A surface crowded with charged side chains poses an awkward chemical problem. Water already solvates those groups well, so a binder has to repay the cost of every one it covers, while finding enough nonpolar surface to rest against. Our site is such a surface: a helical patch of glutamates, aspartates and lysines, with a few aliphatic residues among them, on the flagellar protein FlgN from Clostridia.

The target sequence: MQIDNIEEMKILLIEIEEVFTNLDDVKKDIENKICIKEAEQEDYLHELELAKLNGIEIMKVSNALIKTRKERRILKNKLELINTLKGYTDKYITKGIIADTKQAIQNINTLKSNQEAKEYTPRVVKGLKCAKKKKEE

The binder is a nanobody, and it starts as: QVQLVESGGGLVQVGGSLRLSCVVSGSISIILGMGWYRQAPGKRREMVADIDSDGTTYYAGSVKGRFTISRDNAKKTSYLQMNNVKPEDTGVYYCRLLNFRYYWGQGTQVTVSS

In silico complex, binder last:
């Protein structure tokens, strides 16, 4: 990522604030996906236990079970990482810091708007053309 | 600033096929997941399919085997291929994007007629 201007820095700040604010929702999303894979796992285990399967059917169910368990492990690893990050944010990133971050983003927007509207009054050099109001993109 | 634009909805016959697309526009650093939810009249919005950044897919039991989700990371697009559609698939289909928060599209109507 290349940071060439303040607008890009503001976008990064917004995304950082969103990480801090939304970790609970990300965690719940991962937990729901784990629940889905655990239900699939149970279905395959019961099929192996209770159904009368031929060898081809056993192979198909076993392969599906293996895939489901591998996918479940990846999700559990992700959850462990999210819980580690949440331990940090719960300790150090308070609601006040989140609110201050949102305010800083708003202050940047306000400052840029004011700068675009601002007329310059010369301090030492007289007769400058910049003393007229200008719009900048 | 981030916008999700769904397309491909409409009328489809029972047993037919339809492909939904969702294009992400705007400034976004990372896409962790993309998915599709649907809402029939008088019912809760329900998950249909989801795909993570590593390509792992998730399906509601009612659509597994009939619907396929995929994504094109270069185009920032997710696709939902709906095959062998049934009347109960009728509803408004919403694209969902996970960055560090959820983004939702405005929805596209899918109507399955007999």
């Amino acid at each position: 990522m290349q940071i060439d201007n303040i607008e890009e820095m503001k976008i990064l700040l917004i995304e950082i604030e969103e990480v801090f604010t939304n970790l609970d929702d990300v965690k719940k999303d991962i937990e729901n996906k784990i629940c889905i894979k655990e239900a699939e796992q149970e279905d395959y285990l019961h099929e192996l236990e209770l159904a009368k399967l031929n060898g081809i059917e056993i192979m198909k169910v076993s392969n599906a079970l293996i895939k489901t368990r591998k996918e479940r492990r990846i999700l559990k690893n992700k959850l462990e990482l999210i819980n580690t990050l949440k331990g940090y944010t719960d300790k150090y990133i308070t609601k006040g810091i989140i609110a201050d971050t949102k305010q800083a983003i708003q202050n940047i927007n306000t400052l840029k708007s004011n700068q675009e509207a601002k007329e310059y009054t010369p301090r030492v050099v007289k007769g400058l053309k910049c003393a007229k109001k200008k719009k900048e993109e | 600033q981030v916008q999700l634009v769904e397309s491909g909805g409409g009328l489809v016959q029972v047993g037919g096929s339809l492909r939904l697309s969702c294009v992400v526009s705007g400034s976004i650093s990372i896409i962790l997941g993309m998915g599709w939810y649907r809402q029939a009249p008088g019912k809760r919005r329900e998950m249909v399919a989801d795909i993570d950044s590593d390509g792992t897919t998730y399906y509601a039991g009612s659509v597994k085997g009939r619907f396929t989700i995929s994504r094109d990371n270069a185009k920032k697009t997710s696709y939902l291929q709906m095959n062998n559609v049934k009347p109960e698939d009728t509803g408004v289909y919403y694209c969902r994007l996970l960055n560090f928060r959820y983004y939702w599209g405005q929805g596209t109507q899918v109507t399955v007629s007999s």

Residues are numbered sequentially along each chain, not by an antibody scheme. All the structures and effects we discuss come from computation, and none has been measured at the bench. In each trial, a script makes one or more substitutions in the best design so far, which we call the template, and we compare the variant with it.

## Trial 1: D50->N

We begin with D50->N in the binder's CDR2, which is predicted to destabilize the complex strongly. In the template, D50 lies against the target's K33 and forms a salt bridge with it, although it also sits near the target's acidic D29. Asparagine keeps the shape and removes the charge. The variant cannot be placed reliably on the target, which suggests that the attraction to the lysine outweighs any repulsion from the aspartate. We keep D50.

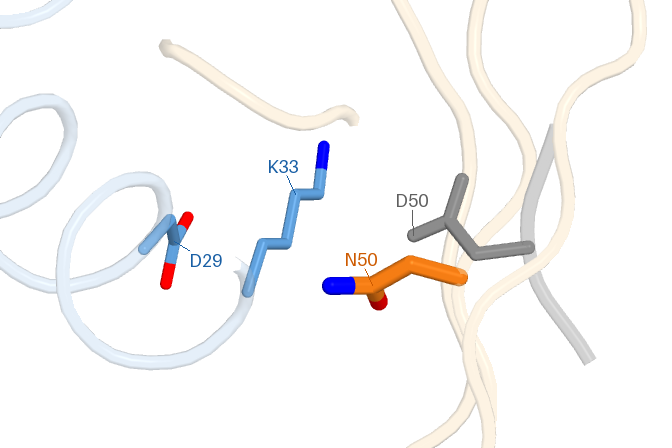
D50->N beside the target's D29 and K33, with the old side chain in gray, the new one in orange and target residues in blue. Here and below, any dashes link polar atoms that lie close in one sampled model; the description keeps to bonds found in a majority of the models.

## Trial 2: Y103->R

At the end of CDR3, Y103->R is predicted to destabilize the complex. The tyrosine makes a hydrogen bond to the target's E18, and on paper an arginine could turn that into a salt bridge. Yet no dependable binding geometry emerges, so we have no new contacts to inspect. An opposite charge near the glutamate is apparently not enough, and the template stands.

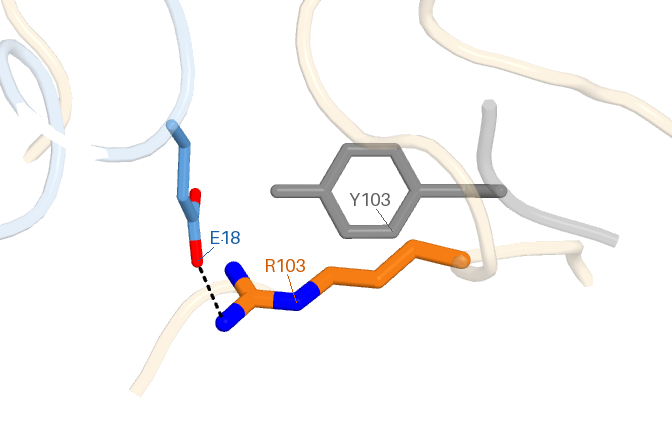
Y103->R, shown with the target's E18.

## Trial 3: Y103->H

With Y103->H at the same position, the prediction is a large destabilization. Histidine is aromatic and can donate a hydrogen bond, but it is shorter than tyrosine and may not reach the target's E18 or fill the same space. That is conjecture, since the variant's placement is uncertain. Tyrosine stays.

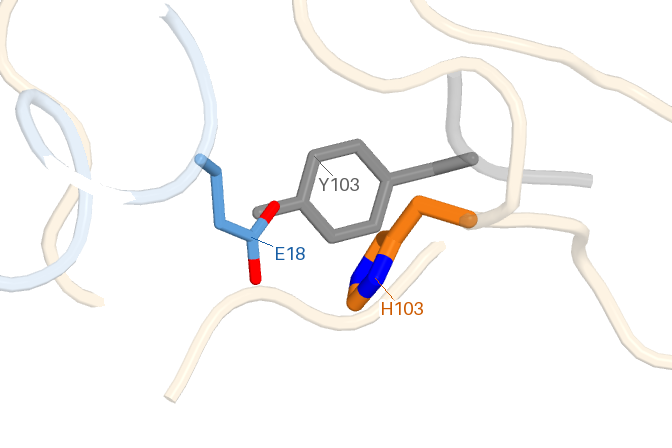
Y103->H, with the target's E18 alongside.

## Trial 4: Y102->L

One residue earlier in CDR3, Y102->L is predicted to leave the stability of the complex about unchanged. The tyrosine rests against the target's D25 and hydrogen bonds to that residue's backbone and to the target's D29. Leucine keeps no persistent contact with the target. Elsewhere, the binder's L32 gains contact with the target's V26, while the binder's F100 loses contact with the target's E18.

Losing the hydrogen bonds at no net cost suggests they are worth little, although the other shifts may mask a loss. With nothing gained, we retain the template.

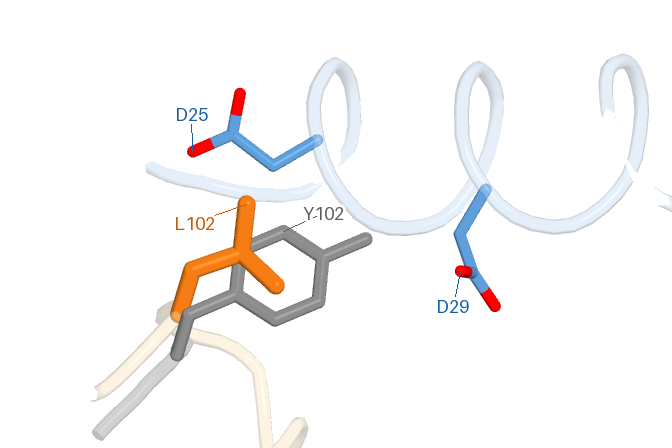
Y102->L near the target's D25 and D29.

## Trial 5: Y58->Q/L98->F

The pair Y58->Q/L98->F is predicted to destabilize the complex severely. In CDR2, the binder's Y58 lies against the target's K33, K37 and L75. An aromatic ring suits that setting, because lysine has a long hydrocarbon stem beneath its charge. In CDR3, the binder's L98 only grazes the target's V26 and D29.

Glutamine gives up the flat ring, and phenylalanine adds bulk that may not fit. Without a trustworthy model of the variant, we cannot divide the blame, and neither substitution is kept.

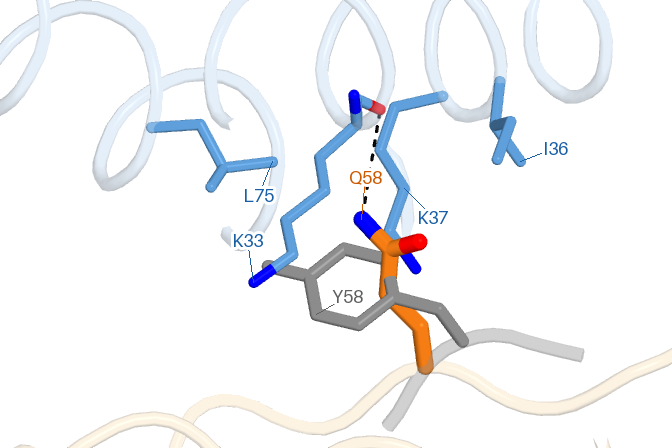
Y58->Q among the target's K33, I36, K37 and L75.

## Trial 6: R96->N/R101->Y

Next comes R96->N/R101->Y, both in CDR3, and the computed result is a much less stable complex. The binder's R96 forms a salt bridge with the target's D29, despite the nearby positive charge of the target's K33. The binder's R101 lies along the target's E18 and N22 and pairs its charge with E18.

The variant has no well-defined position on the target. Removing positive charge from a loop that faces acidic residues is a plausible cause, but either substitution could be responsible. Both arginines remain.

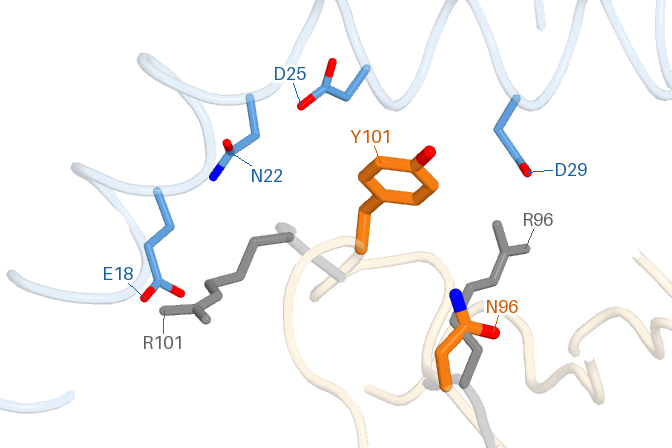
R96->N/R101->Y laid onto the template's pose, with the target's E18, N22, D25 and D29.

## Trial 7: D52->G/F100->I

Combining D52->G in CDR2 with F100->I in CDR3 is predicted to destabilize the complex greatly. The binder's D52 makes salt bridges to the target's K33 and K78. The binder's F100 covers the target's E18 and V19, with a backbone hydrogen bond to the target's N22.

Glycine deletes the carboxylate and makes the backbone more flexible, while isoleucine replaces a broad ring with a smaller, branched group. Either could matter, and the modelled arrangement is too uncertain to tell us which. The template is unchanged.

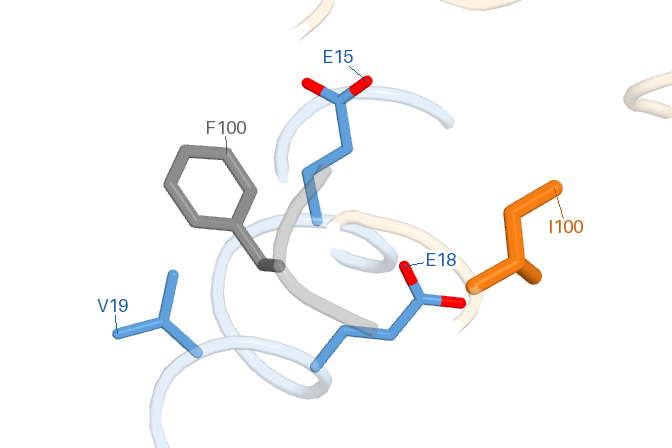
F100->I superimposed on the template's pose, beside the target's E15, E18 and V19.

## Trial 8: Y58->H/Y102->F

For Y58->H/Y102->F, the calculation predicts a large destabilization. Histidine offers a smaller, more polar ring where the binder's Y58 meets the target's K33, K37 and L75. Phenylalanine removes the hydroxyl with which the binder's Y102 can hydrogen bond near the target's D25 and D29. No convincing docked structure results, and this trial alone cannot separate the effects. We set the pair aside.

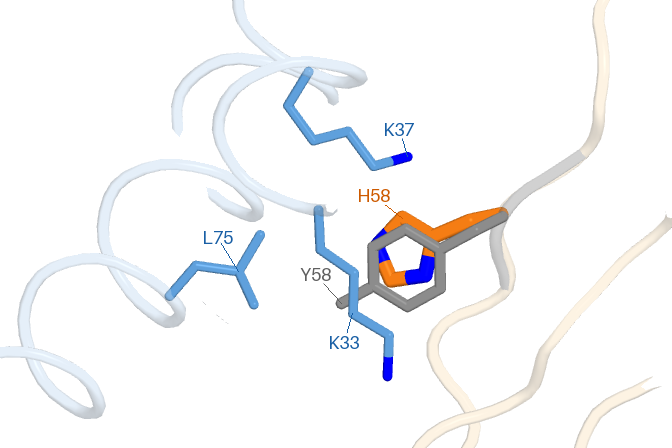
Y58->H overlaid on the template's pose, with the target's K33, K37 and L75.

## Trial 9: Y102->F

On its own, Y102->F is predicted to stabilize the complex. The hydrogen bonds to the target's D25 and D29 disappear, and the ring now lies across the target's D25, V26 and D29. We can infer that the ring is the useful part: phenylalanine keeps a contact surface that leucine fails to provide, without a hydroxyl that must be stripped of water.

This variant becomes the template. It also points to Y58->H as the likely source of the loss in trial 8.

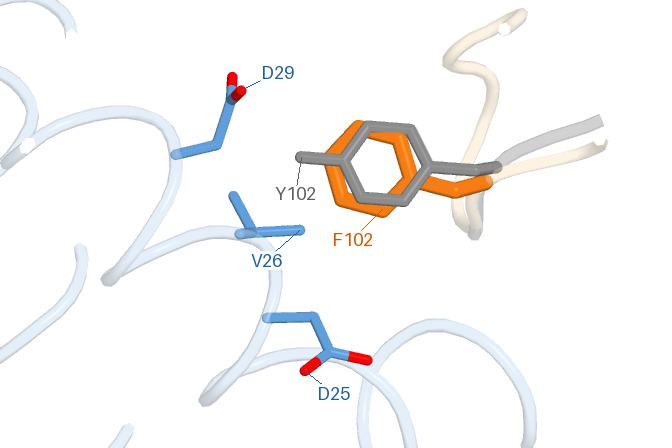
Y102->F against the target's D25, V26 and D29.

## Trial 10: R101->M

In the new template, R101->M is predicted to destabilize the complex sharply. Both arginine and methionine lie along the target's E18 and N22, and the arginine's earlier salt bridge is not seen in this template, so the contacts do not explain the result. Perhaps its positive charge helps at longer range on this acidic stretch, which would also fit trial 6. We keep R101.

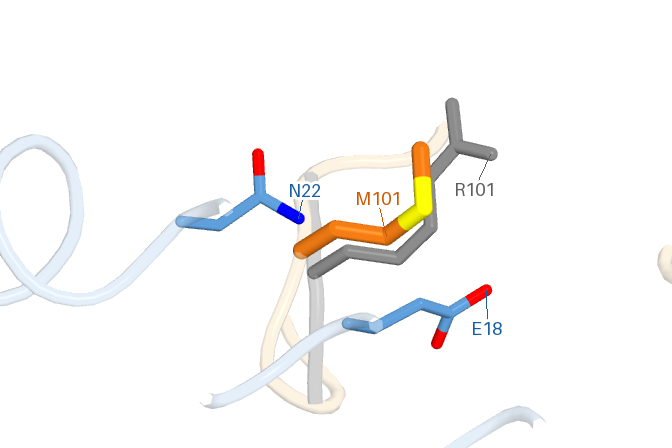
R101->M beside the target's E18 and N22.

## Trial 11: Y103->G

Removing a side chain with Y103->G gives a strong predicted destabilization. By now the tyrosine only brushes the target's E18, yet the glycine variant finds no reliable placement. So light a contact hardly accounts for the loss. Since arginine and histidine also fare poorly here, the tyrosine may be supporting the shape of CDR3, and it stays.

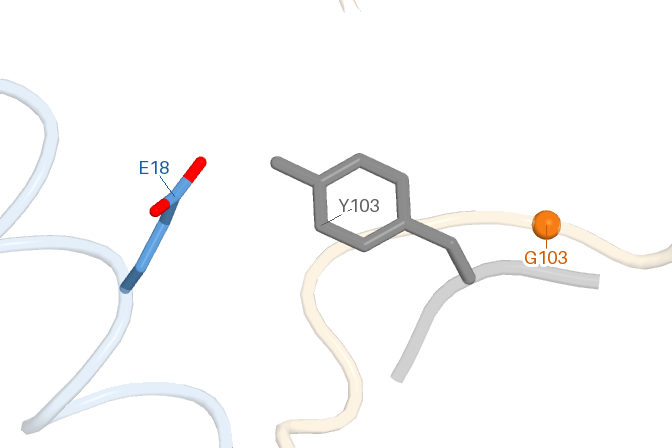
Y103->G laid onto the template's pose, near the target's E18.

## Trial 12: S53->L/N99->R

Together, S53->L/N99->R are predicted to stabilize the complex. At the binder's position 53, in CDR2, neither serine nor leucine makes lasting contact with the target. In CDR3, N99 just skims the target's E18, whereas the longer arginine reaches the target's E15 and forms a salt bridge.

That new pairing is the visible explanation, but neither substitution is tested alone, and the leucine could act indirectly. We carry both forward.

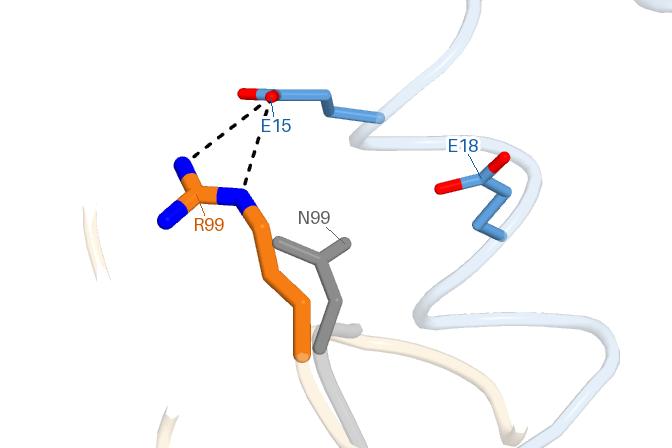
N99->R with the target's E15 and E18.

## Trial 13: F102->Y

Restoring the hydroxyl with F102->Y is predicted to destabilize the complex. Both rings rest against the target's D25 and D29, and this time the tyrosine makes no hydrogen bonds to them. The binder's R96 also loses its closeness to the target's K33, a like charge, but that relief brings no net benefit. The result agrees with trial 9 and suggests that the hydroxyl costs more than it returns. Phenylalanine remains.

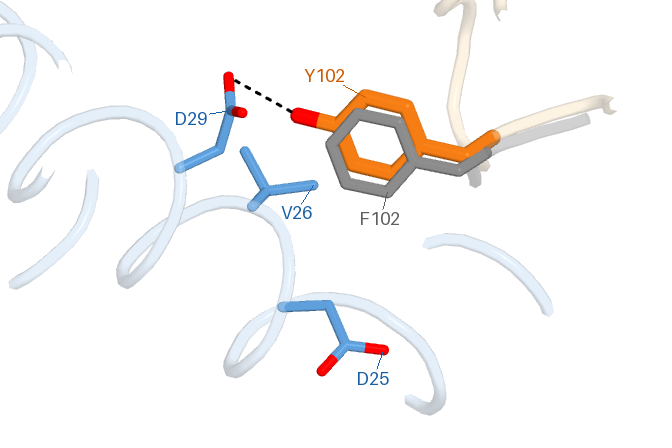
F102->Y next to the target's D25, V26 and D29.

## Trial 14: D50->G

Back in CDR2, D50->G is predicted to make the complex far less stable. Glycine gives up both the salt bridge and the side-chain contact with the target's K33, and the variant's binding geometry is unresolved. Asparagine and glycine differ greatly in shape, but both lack a negative charge, so that charge is probably what this position needs. We retain D50.

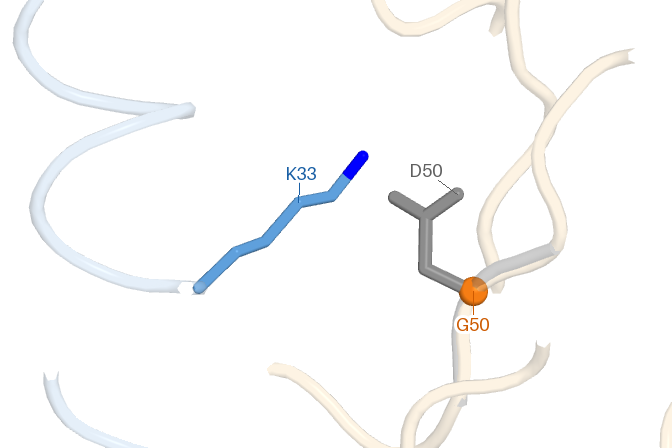
D50->G superimposed on the template's pose, with the target's K33.

## Trial 15: G33->S/T56->I

The prediction for G33->S/T56->I is that the pair stabilizes the complex. In the binder's CDR1, G33 has no consistent target contact, and serine adds only a glancing one with the target's K33. In CDR2, T56 rests against the target's E71. Isoleucine keeps that contact and extends to the target's I74.

Isoleucine is branched like threonine, but larger and wholly nonpolar, which suits an aliphatic neighbour. This trial cannot apportion the gain, and both substitutions enter the template.

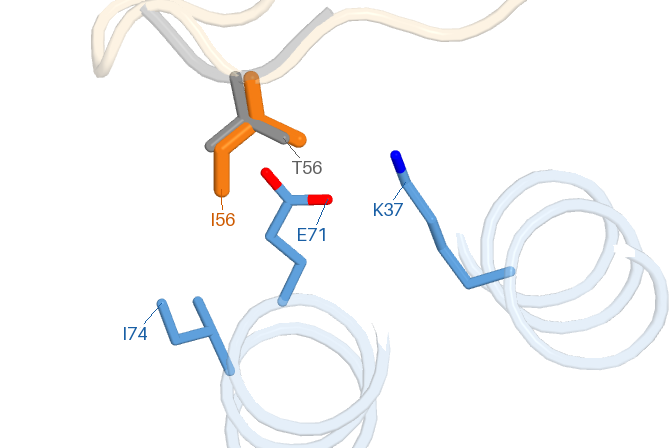
T56->I among the target's K37, E71 and I74.

## Trial 16: I56->T

Reverting with I56->T, while the binder's S33 stays in place, is predicted to destabilize the complex. Threonine still meets the target's E71, but the contact with the target's I74 is gone. This isolates a contribution from the binder's I56, most likely through the burial of nonpolar surface, and leaves open whether the serine helps. We keep isoleucine.

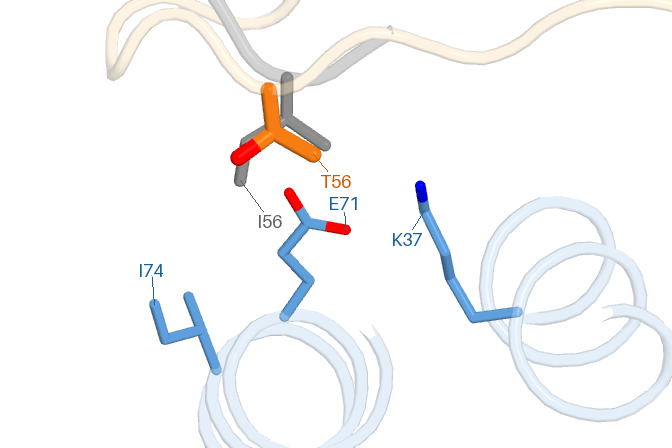
I56->T with the target's K37, E71 and I74.

## The resulting design

The best design is the variant from trial 15, carrying G33->S/S53->L/T56->I/N99->R/Y102->F. It is predicted to form a much more stable complex than the starting nanobody, although confidence in the modelled interface is only moderate.

Its sequence: QVQLVESGGGLVQVGGSLRLSCVVSGSISIILSMGWYRQAPGKRREMVADIDLDGITYYAGSVKGRFTISRDNAKKTSYLQMNNVKPEDTGVYYCRLLRFRFYWGQGTQVTVSS

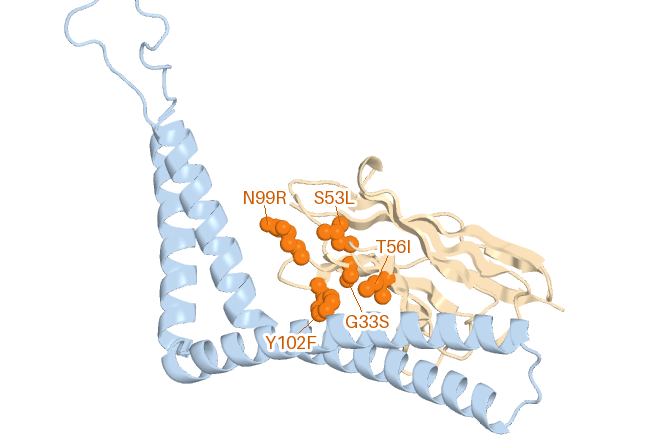
The whole final complex, with the target in pale blue, the binder in pale orange and the side chains that differ from the start as orange spheres.

## What this target wants

The predictions favor a binder whose charges mirror the site. In CDR2, D50 and D52 pair with the target's K33, and the evidence is clearest for D50. In CDR3, arginines face the acidic stretch: R96 pairs with the target's D29, R99 pairs with its E15, and R101 lies along its E18 and N22. Of these, only R101 is tested alone.

Around those charges, the predictions favor rings and nonpolar side chains. The binder's Y58 covers the target's K33, K37 and L75, and its I56 reaches the target's I74. The binder's F100 spreads over the target's E15, E18 and V19, and its F102 rests on the target's D25 and D29. Further contacts, untested here, join the binder's M47, T57 backbone and K64 to the target's I36, K37 and E40, respectively.

The models argue against neutralizing the binder's D50 or R101, putting a smaller polar residue at 56 or 58, adding a hydroxyl to the ring at 102, or replacing Y103, however light its contact appears.